# An antibody Fv against a helical face of a TetR-like domain

An arginine projects from a helix of the target, a TetR-like C-terminal domain-containing protein from Actinomycetes, with leucines and acidic residues nearby.

Target sequence: MALPDTGDLESDLRAVLRGTVAALTEPATDRLQRAITAEIQTDLVVADELVYRLLRPQLDATAARITAGVQAGQAGESVNPQLAAELLFGPVFHRWLLRTGPLDDEFADGVLAMVLAGLRPR

Starting Fv: VH: EVKLVESGGDLVKPGGSLKLSCAASGFTYNYDEMSWVRQTPDKRLEWVATIIGDGNNKYYPDSVKGRFTISRDNAKNTLYLQIDSLKSEDTAIYFCARLDWPPFQEYWGQGTSVTVSS VL: DIVMTQSPATLSVTPGDRVSLSCRASQTVLIFLHWYQQKSHESPRLLIKFASFPESGIPSRFSGSGSGSDFTLSINSVEPEDVGVYYCQNILTVPTTFGGGTKLEIK

Structure prediction before any mutation:
Amino acid sequence: MALPDTGDLESDLRAVLRGTVAALTEPATDRLQRAITAEIQTDLVVADELVYRLLRPQLDATAARITAGVQAGQAGESVNPQLAAELLFGPVFHRWLLRTGPLDDEFADGVLAMVLAGLRPR
Amino acid sequence: EVKLVESGGDLVKPGGSLKLSCAASGFTYNYDEMSWVRQTPDKRLEWVATIIGDGNNKYYPDSVKGRFTISRDNAKNTLYLQIDSLKSEDTAIYFCARLDWPPFQEYWGQGTSVTVSS
Amino acid sequence: DIVMTQSPATLSVTPGDRVSLSCRASQTVLIFLHWYQQKSHESPRLLIKFASFPESGIPSRFSGSGSGSDFTLSINSVEPEDVGVYYCQNILTVPTTFGGGTKLEIK
């Protein structure tokens, strides 16, 4: 089990997404993440390696949690767990990268609400 | 409280084998990057293995490839290093290290001593 | 493999001195370089990550600079507890190689 599994998919995904927002808005982490992102833009081998080391583990852990939610009847069986995880984090990284608006818990909760609507059992 | 505790170091003869363990506690994720780094008697540091995520991705330097195997048991929150065909140059203190990200945080254990002597 | 060369091998100082430790890579490592401190009978401790970013809890007297192949760890006012060995590490490429270390000691 990679993420905490409290038995409630929504609560577990909220904690992960809010935790990501908190990390990316911490000034030292923000500056470090931007420095790394800038360095990898011109070297595809470095970019692939860092995406694999820094992003894939969190995505895979979140997808695994969503898969457990499907198995427990908390999400529909047609859900693509990897795509759902990407849809959770994509808007956060977009807003963080391009500085298009406040990056906070309210934004994270809004993203989660939209993604959960797509996860519902049918 | 985050802790890493290594064990399994011993005195062994050339050609022998050991399995080192690193018990991890206080961590929330089992997908973090974990590594073994050794320090030889001359105080030089050498990275010897890394495992990422659920254990499908393992990396080794050429000096130990084929002889060392890194693995993890997520149910026990324990990292392992199997060291086979031991040579005198494998004599070292073996440290377990863990990288959490984000935020970037790196943790080290206290080390376990391996001596290879005929 | 990228060779990391540290100098000087030993640095003897008086408390309060400003000191600089050098690390050079045989090929560029961009900013992908860590600095470690190892005190006697302890495991290494990450001091500076990605060339210039302090790890949490590191005293402000420690700083890192450089990019590419030439890096410096600076201590702006050495304290007695800073005695130990300092290592740099390439973290761009596998194998993630360490320098040979610089021993810092008090006169």
């Amino acid at each position: 089990m990679a993420l905490p599994d409290t038995g409630d998919l929504e609560s577990d995904l909220r904690a992960v997404l809010r935790g990501t927002v908190a990390a990316l808005t911490e000034p030292a982490t923000d500056r470090l993440q931007r420095a790394i992102t800038a360095e990898i833009q011109t070297d595809l081998v470095v970019a692939d390696e860092l995406v694999y080391r820094l992003l894939r583990p969190q995505l895979d852990a979140t997808a695994a949690r969503i898969t457990a939610g499907v198995q427990a009847g908390q999400a529909g069986e047609s859900v693509n767990p990897q795509l759902a995880a990407e849809l959770l984090f994509g808007p956060v990284f977009h807003r963080w990268l391009l500085r298009t608006g406040p990056l906070d818990d309210e934004f994270a909760d809004g993203v989660l609400a939209m993604v959960l609507a797509g996860l519902r059992p049918r | 409280e985050v802790k890493l505790v290594e064990s399994g170091g011993d005195l062994v003869k050339p050609g022998g084998s050991l399995k080192l363990s690193c018990a991890a506690s206080g961590f929330t994720y089992n997908y973090d990057e974990m590594s073994w780094v050794r320090q030889t008697p001359d105080k030089r540091l050498e990275w010897v293995a890394t495992i990422i995520g659920d254990g499908n991705n393992k990396y080794y330097p050429d000096s130990v490839k084929g002889r060392f195997t890194i693995s993890r048991d997520n149910a026990k929150n324990t990292l392992y290093l199997q060291i086979d065909s031991l040579k005198s140059e494998d004599t070292a203190i073996y440290f377990c290290a863990r990288l959490d990200w984000p935020p970037f945080q790196e943790y080290w254990g206290q080390g376990t001593s391996v001596t290879v002597s005929s | 493999d990228i060779v990391m060369t540290q100098s000087p091998a030993t640095l003897s100082v008086t408390p309060g001195d400003r000191v600089s430790l050098s690390c050079r890579a045989s090929q560029t490592v961009l900013i992908f370089l860590h600095w470690y401190q190892q005190k006697s009978h302890e495991s290494p401790r990450l001091l500076i990550k990605f060339a210039s970013f302090p790890e949490s809890g590191i005293p402000s007297r420690f700083s890192g600079s450089g990019s590419g192949s030439d890096f410096t760890l600076s201590i702006n006012s050495v304290e007695p507890e800073d005695v130990g060995v300092y290592y740099c590490q390439n973290i761009l490429t596998v194998p993630t190689t360490f320098g040979g270390g610089t021993k810092l000691e008090i006169k």

All structures and binding outcomes here come from a prediction model, not from measurement. Numbering is sequential along each chain. H: and L: mark the binder's heavy and light chains, and target residues have no prefix. Each variant is built on and compared with the reference, the best design so far, and its mutations carry forward only where stated.

## H:Trp101His, H:Pro103His, L:Phe32Lys

In CDR-H3, H:Trp101 lies against Leu32, Gln33, Ile36 and Leu54, and H:Pro103 against Thr29. In CDR-L1, L:Phe32 covers Ile36, Glu39 and Leu50. The variant is expected to be a far weaker binder. No reliable pose emerges, plausibly because polar groups replace aromatic rings over a largely hydrophobic surface.

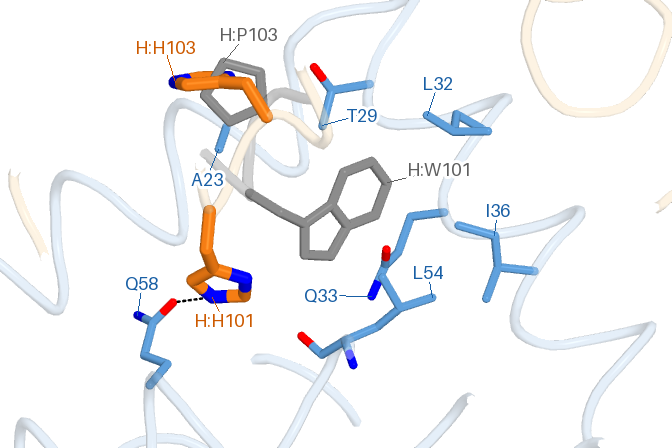
H:Trp101His and H:Pro103His near Thr29, Leu32 and Leu54, with old side chains gray, new ones orange and target residues blue. In every panel, a dashed line is a polar contact in that particular model; a bond that most other predictions lack is treated as absent in the text.

## H:Pro102Gln, L:Leu30Arg, L:Val94Pro

H:Pro102 rests on Ala23, L:Leu30 grazes Glu39, and L:Val94 in CDR-L3 has no steady partner. These mutations are predicted to improve binding and enter the reference. L:Arg30 forms a salt bridge with Glu39 and a hydrogen bond to Thr42, H:Gln102 meets Phe93, and L:Pro94 brushes Glu49. Charge pairing is a likely contributor, though no mutation is tested alone.

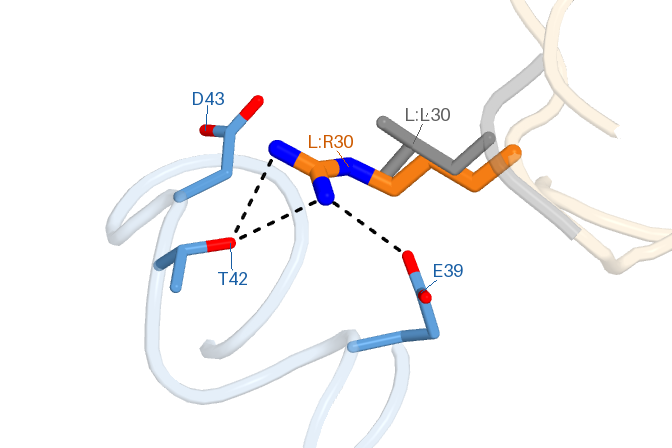
L:Leu30Arg beside Glu39, Thr42 and Asp43.

## H:Thr28Pro, H:Tyr31Ile, H:Ile52Leu, H:Gln102Leu

In CDR-H1, H:Thr28 skims the target's N-terminus and H:Tyr31 covers Pro57, Asp60, Ala61 and Ala64. H:Ile52 in CDR-H2 meets Tyr52, and H:Gln102 meets Phe93. The set is expected to enhance affinity and is carried forward. H:Pro28 and H:Ile31 contact Ala2 and Met1 respectively, while H:Leu52 only grazes Tyr52. H:Leu102 settles against Ala23, Leu24 and Gln33, where burying a nonpolar side chain may help.

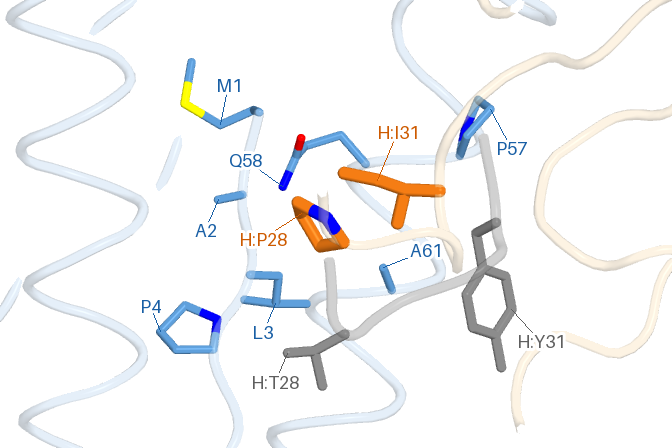
H:Tyr31Ile and H:Thr28Pro with Met1, Ala2, Pro57 and Ala61.

## H:Glu33Tyr, H:Leu102Gln, L:Ile31Val, L:Leu92Phe

H:Glu33 forms a salt bridge with Arg53, and H:Leu102 sits by Ala23 and Leu24. L:Ile31 touches Ala35 and Glu39, and L:Leu92 touches Val46. By the model, this variant is much less likely to bind. The pose shifts, H:Tyr33 lies on Leu54, and H:Gln102 makes only glancing contacts. Losing both the ion pair and the leucine's packing probably matters.

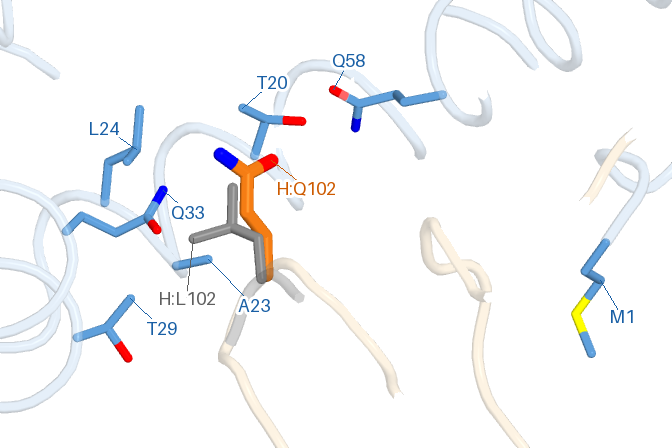
H:Leu102Gln among Thr20, Ala23, Leu24 and Gln33.

## H:Ile31Val, H:Asn57Asp, L:Phe50Asn, L:Phe53Val

H:Ile31 contacts Met1, and H:Asn57 brushes Tyr52. The two CDR-L2 phenylalanines together cover Arg31, Leu32, Ala35 and Ile36. The mutations are expected to reduce affinity. H:Val31 finds Ala2, Gln58 and Ala61, and H:Asp57 hydrogen-bonds to Tyr52. The smaller light-chain residues reach only Leu32, a loss that may outweigh those gains.

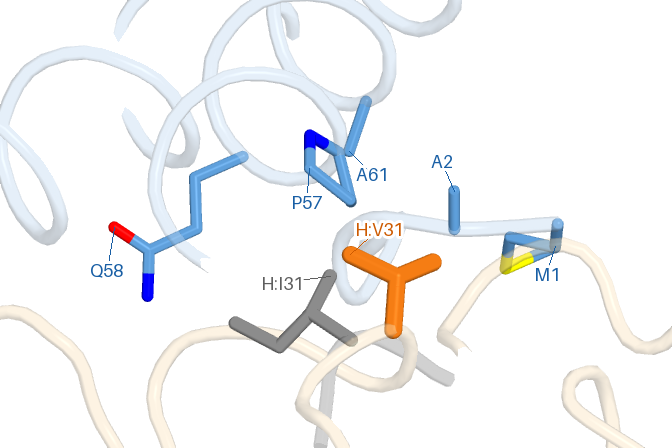
H:Ile31Val with Met1, Ala2, Gln58 and Ala61.

## H:Leu102Met, H:Phe104Leu, L:Phe50Val

H:Leu102 lies against Ala23, Leu24 and Gln33. Both phenylalanines touch Leu32, and L:Phe50 also reaches Ile36. A weaker binder is expected. H:Met102 moves to Leu54, H:Leu104 loses steady contact, and L:Val50 gives up Ile36, suggesting that the smaller side chains cover this helix poorly.

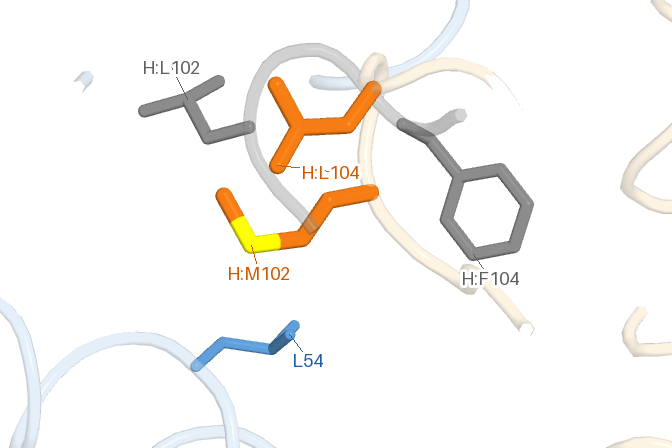
H:Leu102Met and H:Phe104Leu with Leu54, the old binder overlaid on the new pose.

## L:Arg30Lys, L:Phe50Trp, L:Pro94Thr

L:Arg30 pairs with Glu39 and Asp43 and hydrogen-bonds to Thr42. L:Phe50 spans Leu32 and Ile36, and L:Pro94 grazes Glu49. The combination is predicted to impair binding. L:Trp50 and L:Thr94 keep the same partners, but L:Lys30 merely rests against Asp43. A single amine seems unable to replace the branched guanidinium group.

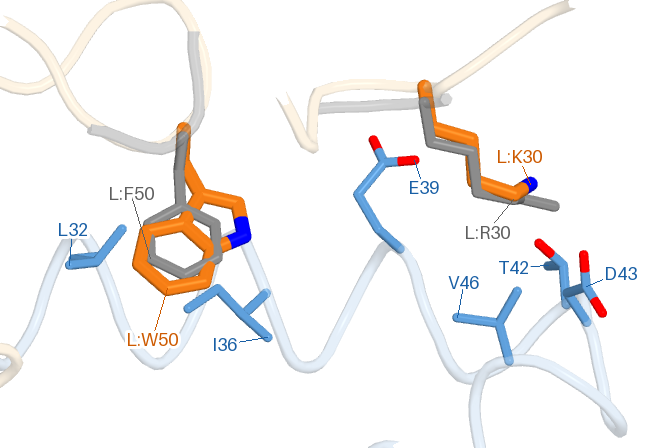
L:Arg30Lys and L:Phe50Trp with Leu32, Ile36, Glu39 and Asp43.

## L:Arg30Ala, L:Ile31Pro, L:Phe32Tyr

All three CDR-L1 residues contact Glu39, with L:Ile31 also on Ala35 and L:Phe32 on Val46 and Leu50. Replacing them is expected to reduce affinity sharply. L:Ala30 has no lasting contact, L:Pro31 keeps only Glu39, and L:Tyr32 only Leu50. The lost salt bridges and thinner packing are the likely causes.

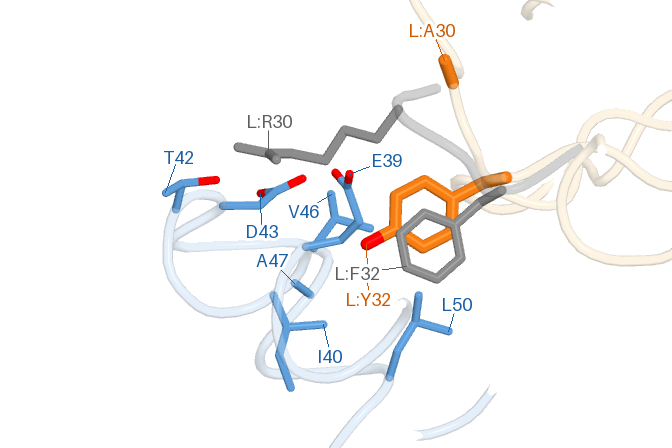
L:Phe32Tyr and L:Arg30Ala facing Glu39, Asp43, Val46 and Leu50.

## H:Asn57Ser, H:Leu102Gln, L:Pro95Arg

H:Asn57 skims Tyr52, H:Leu102 contacts Ala23, Leu24 and Gln33, and L:Pro95 has no steady partner. Binding is less likely, by the model. Neither H:Ser57 nor L:Arg95 engages the target, and H:Gln102 touches it only loosely. An amide may suit this nonpolar spot less well than leucine does.

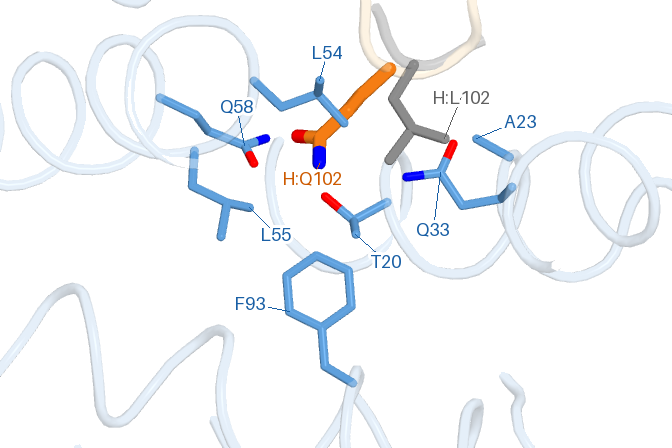
H:Leu102Gln with Ala23, Gln33, Leu54 and Phe93.

## H:Glu33Tyr, H:Asn57Gly, L:Phe32Tyr, L:Leu92Ile

H:Glu33 pairs with Arg53, H:Asn57 brushes Tyr52, and L:Phe32 and L:Leu92 share Val46. These changes are predicted to impair binding severely. In a shifted pose, H:Tyr33 only grazes Leu50 and Leu54, L:Tyr32 loses Leu50, and L:Ile92 sits loosely. Removing the negative charge opposite Arg53 is again a plausible cause.

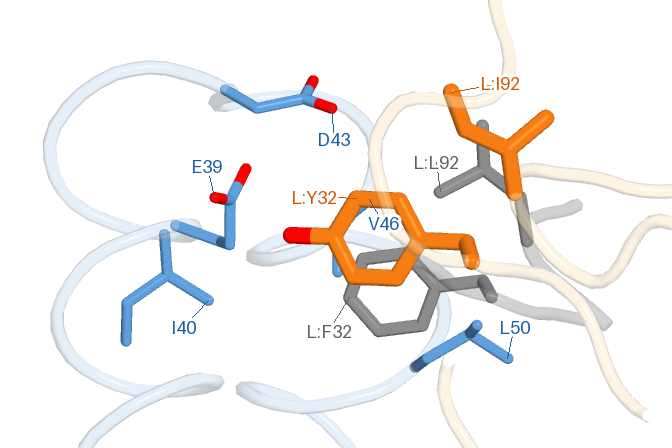
L:Phe32Tyr and L:Leu92Ile near Glu39, Val46 and Leu50.

## H:Ile31Met, H:Asn57Ser, H:Pro103Tyr, L:Ile31Leu

H:Ile31 meets Met1, and L:Ile31 meets Ala35 and Glu39. H:Asn57 lightly touches Tyr52, as H:Pro103 does Ala23 and Thr29. The variant is expected to be a weaker binder. H:Ser57 and H:Tyr103 engage their partners more closely, but H:Trp101 loses Leu50 and Arg53, and H:Leu102 loses Leu24. The bulky tyrosine may displace its CDR-H3 neighbors.

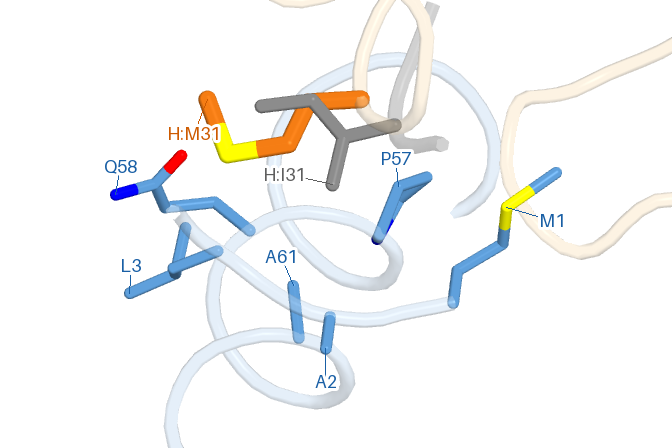
H:Ile31Met with Met1, Leu3 and Ala61.

## H:Asn57Tyr, H:Leu102Pro, H:Phe104Tyr

H:Asn57 grazes Tyr52, H:Leu102 spans Ala23, Leu24 and Gln33, and H:Phe104 rests on Leu32. The model rates this variant far less likely to bind. H:Tyr57 lies against Tyr52, but H:Pro102 keeps only Ala23 and H:Tyr104 scarcely reaches Leu32. H:Trp101 also loses its backbone hydrogen bond to Gln33, suggesting a poorly seated loop.

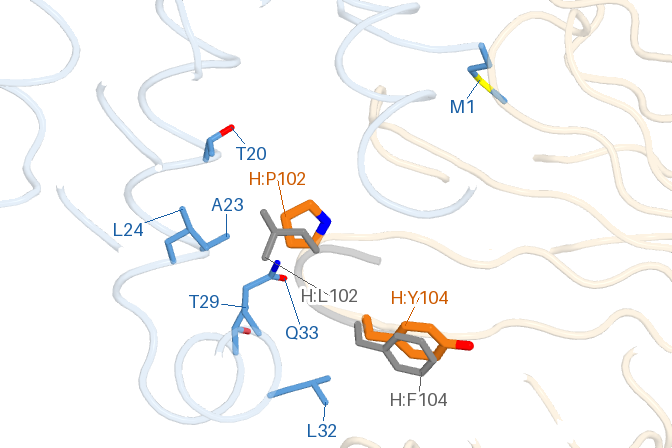
H:Leu102Pro and H:Phe104Tyr with Ala23, Leu24, Leu32 and Gln33.

## H:Glu33Tyr, H:Asn57Met, L:Phe53Trp

H:Glu33 holds Arg53, H:Asn57 skims Tyr52, and L:Phe53 covers Arg31, Leu32 and Ala35. A much weaker binder is expected. H:Tyr33 contacts Leu54, H:Met57 finds no partner, and L:Trp53 loses Ala35. The pose shifts, as in both earlier H:Glu33Tyr variants, which suggests that the salt bridge orients the Fv.

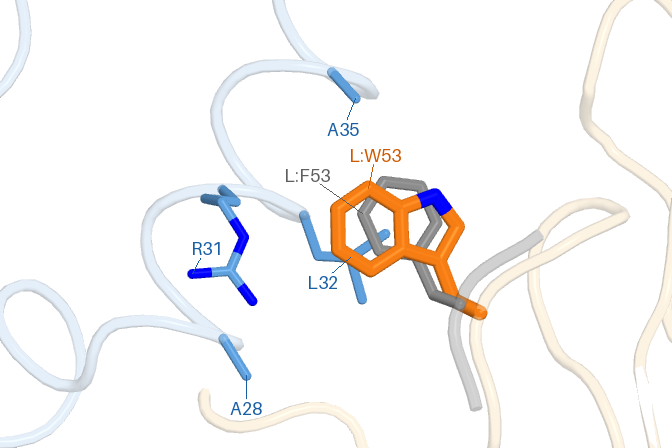
L:Phe53Trp beside Arg31, Leu32 and Ala35.

## H:Ile31Thr, H:Leu102Phe, H:Pro103Ile, L:Lys49Pro

H:Ile31 touches Met1, H:Leu102 sits by Ala23 and Leu24, and H:Pro103 brushes Ala23 and Thr29. The framework residue L:Lys49 lies on Leu32. Together the mutations are expected to reduce affinity. H:Phe102 adds Thr20 and a backbone hydrogen bond to Gln33, but H:Thr31 and L:Pro49 disengage. Proline may also distort the framework, so the phenylalanine's own effect is unclear.

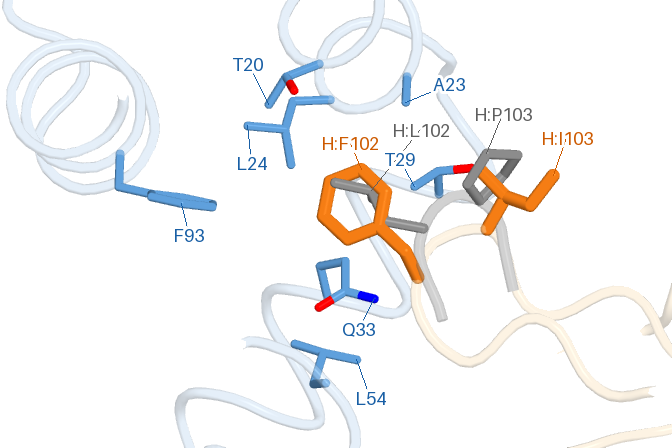
H:Leu102Phe and H:Pro103Ile with Thr20, Ala23, Thr29 and Gln33.

## L:Phe50Lys, L:Phe53Lys, L:Ile91Glu

The two phenylalanines share Leu32, while L:Ile91 in CDR-L3 grazes Arg53. The substitutions are predicted to impair binding greatly. The model settles on no dependable pose, probably because lysine's charge is costly to bury against Leu32, Ala35 and Ile36.

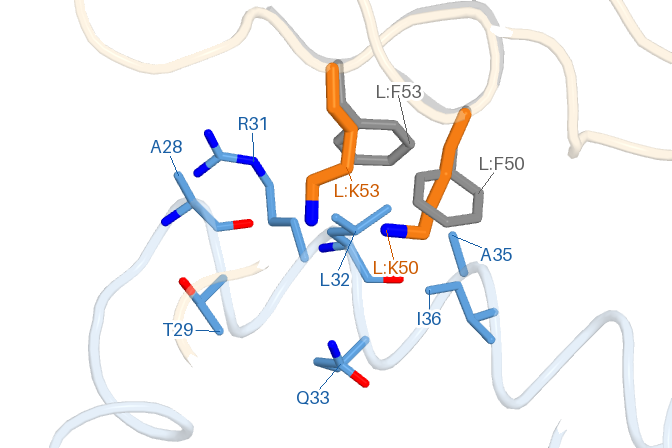
L:Phe53Lys and L:Phe50Lys near Arg31, Leu32 and Ile36, with the variant overlaid on the reference pose.

## H:Leu99Val, L:Lys49Arg, L:Phe50Glu, L:Phe53Asp

H:Leu99 in CDR-H3 brushes Arg53, and all three light-chain residues contact Leu32. By the model, binding becomes far less likely. Again no pose is reliable. Acids fare no better than lysines despite the nearby Arg31, which points to a need for nonpolar cover.

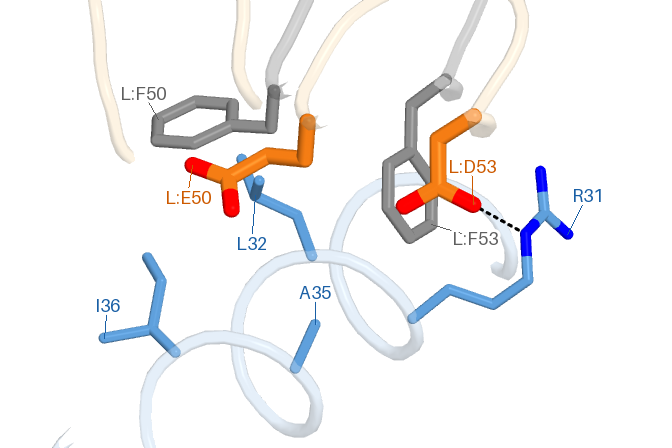
L:Phe53Asp and L:Phe50Glu with Arg31, Leu32, Ala35 and Ile36.

## The resulting design

The best design is the third variant, which carries H:Thr28Pro, H:Tyr31Ile, H:Ile52Leu, H:Pro102Leu, L:Leu30Arg and L:Val94Pro. Its interface is confidently modelled, and it is expected to be a far stronger binder than the starting Fv.

Final Fv: VH: EVKLVESGGDLVKPGGSLKLSCAASGFPYNIDEMSWVRQTPDKRLEWVATILGDGNNKYYPDSVKGRFTISRDNAKNTLYLQIDSLKSEDTAIYFCARLDWLPFQEYWGQGTSVTVSS VL: DIVMTQSPATLSVTPGDRVSLSCRASQTVRIFLHWYQQKSHESPRLLIKFASFPESGIPSRFSGSGSGSDFTLSINSVEPEDVGVYYCQNILTPPTTFGGGTKLEIK

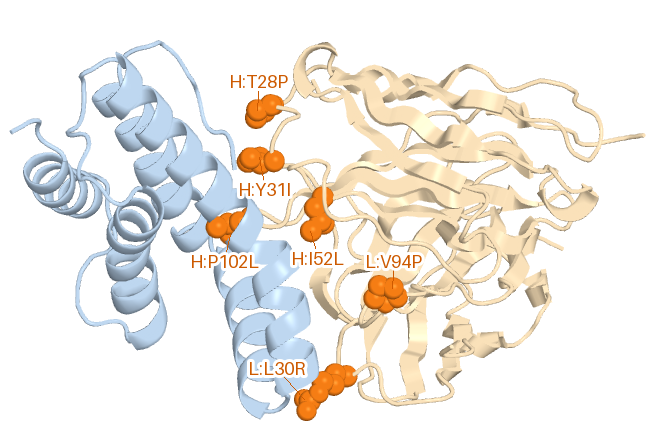
The final complex, with the target pale blue, the binder pale orange and mutated side chains as orange spheres.

## What this target wants

Because the mutations come in groups, preferences at single positions are inferences. The predictions favor two charged anchors: H:Glu33 opposite Arg53, and L:Arg30 across Glu39, Thr42 and Asp43.

Elsewhere they favor hydrophobic packing. L:Phe50, L:Phe53 and H:Phe104 surround Leu32, and L:Phe32 covers Val46 and Leu50. H:Trp101 lies along Leu50, Arg53 and Leu54, while H:Leu102 fits against Ala23 and Leu24.

They disfavor replacing either anchor, putting charged or small residues in place of the CDR-L2 rings, and trading central packing for peripheral contacts such as those with Tyr52.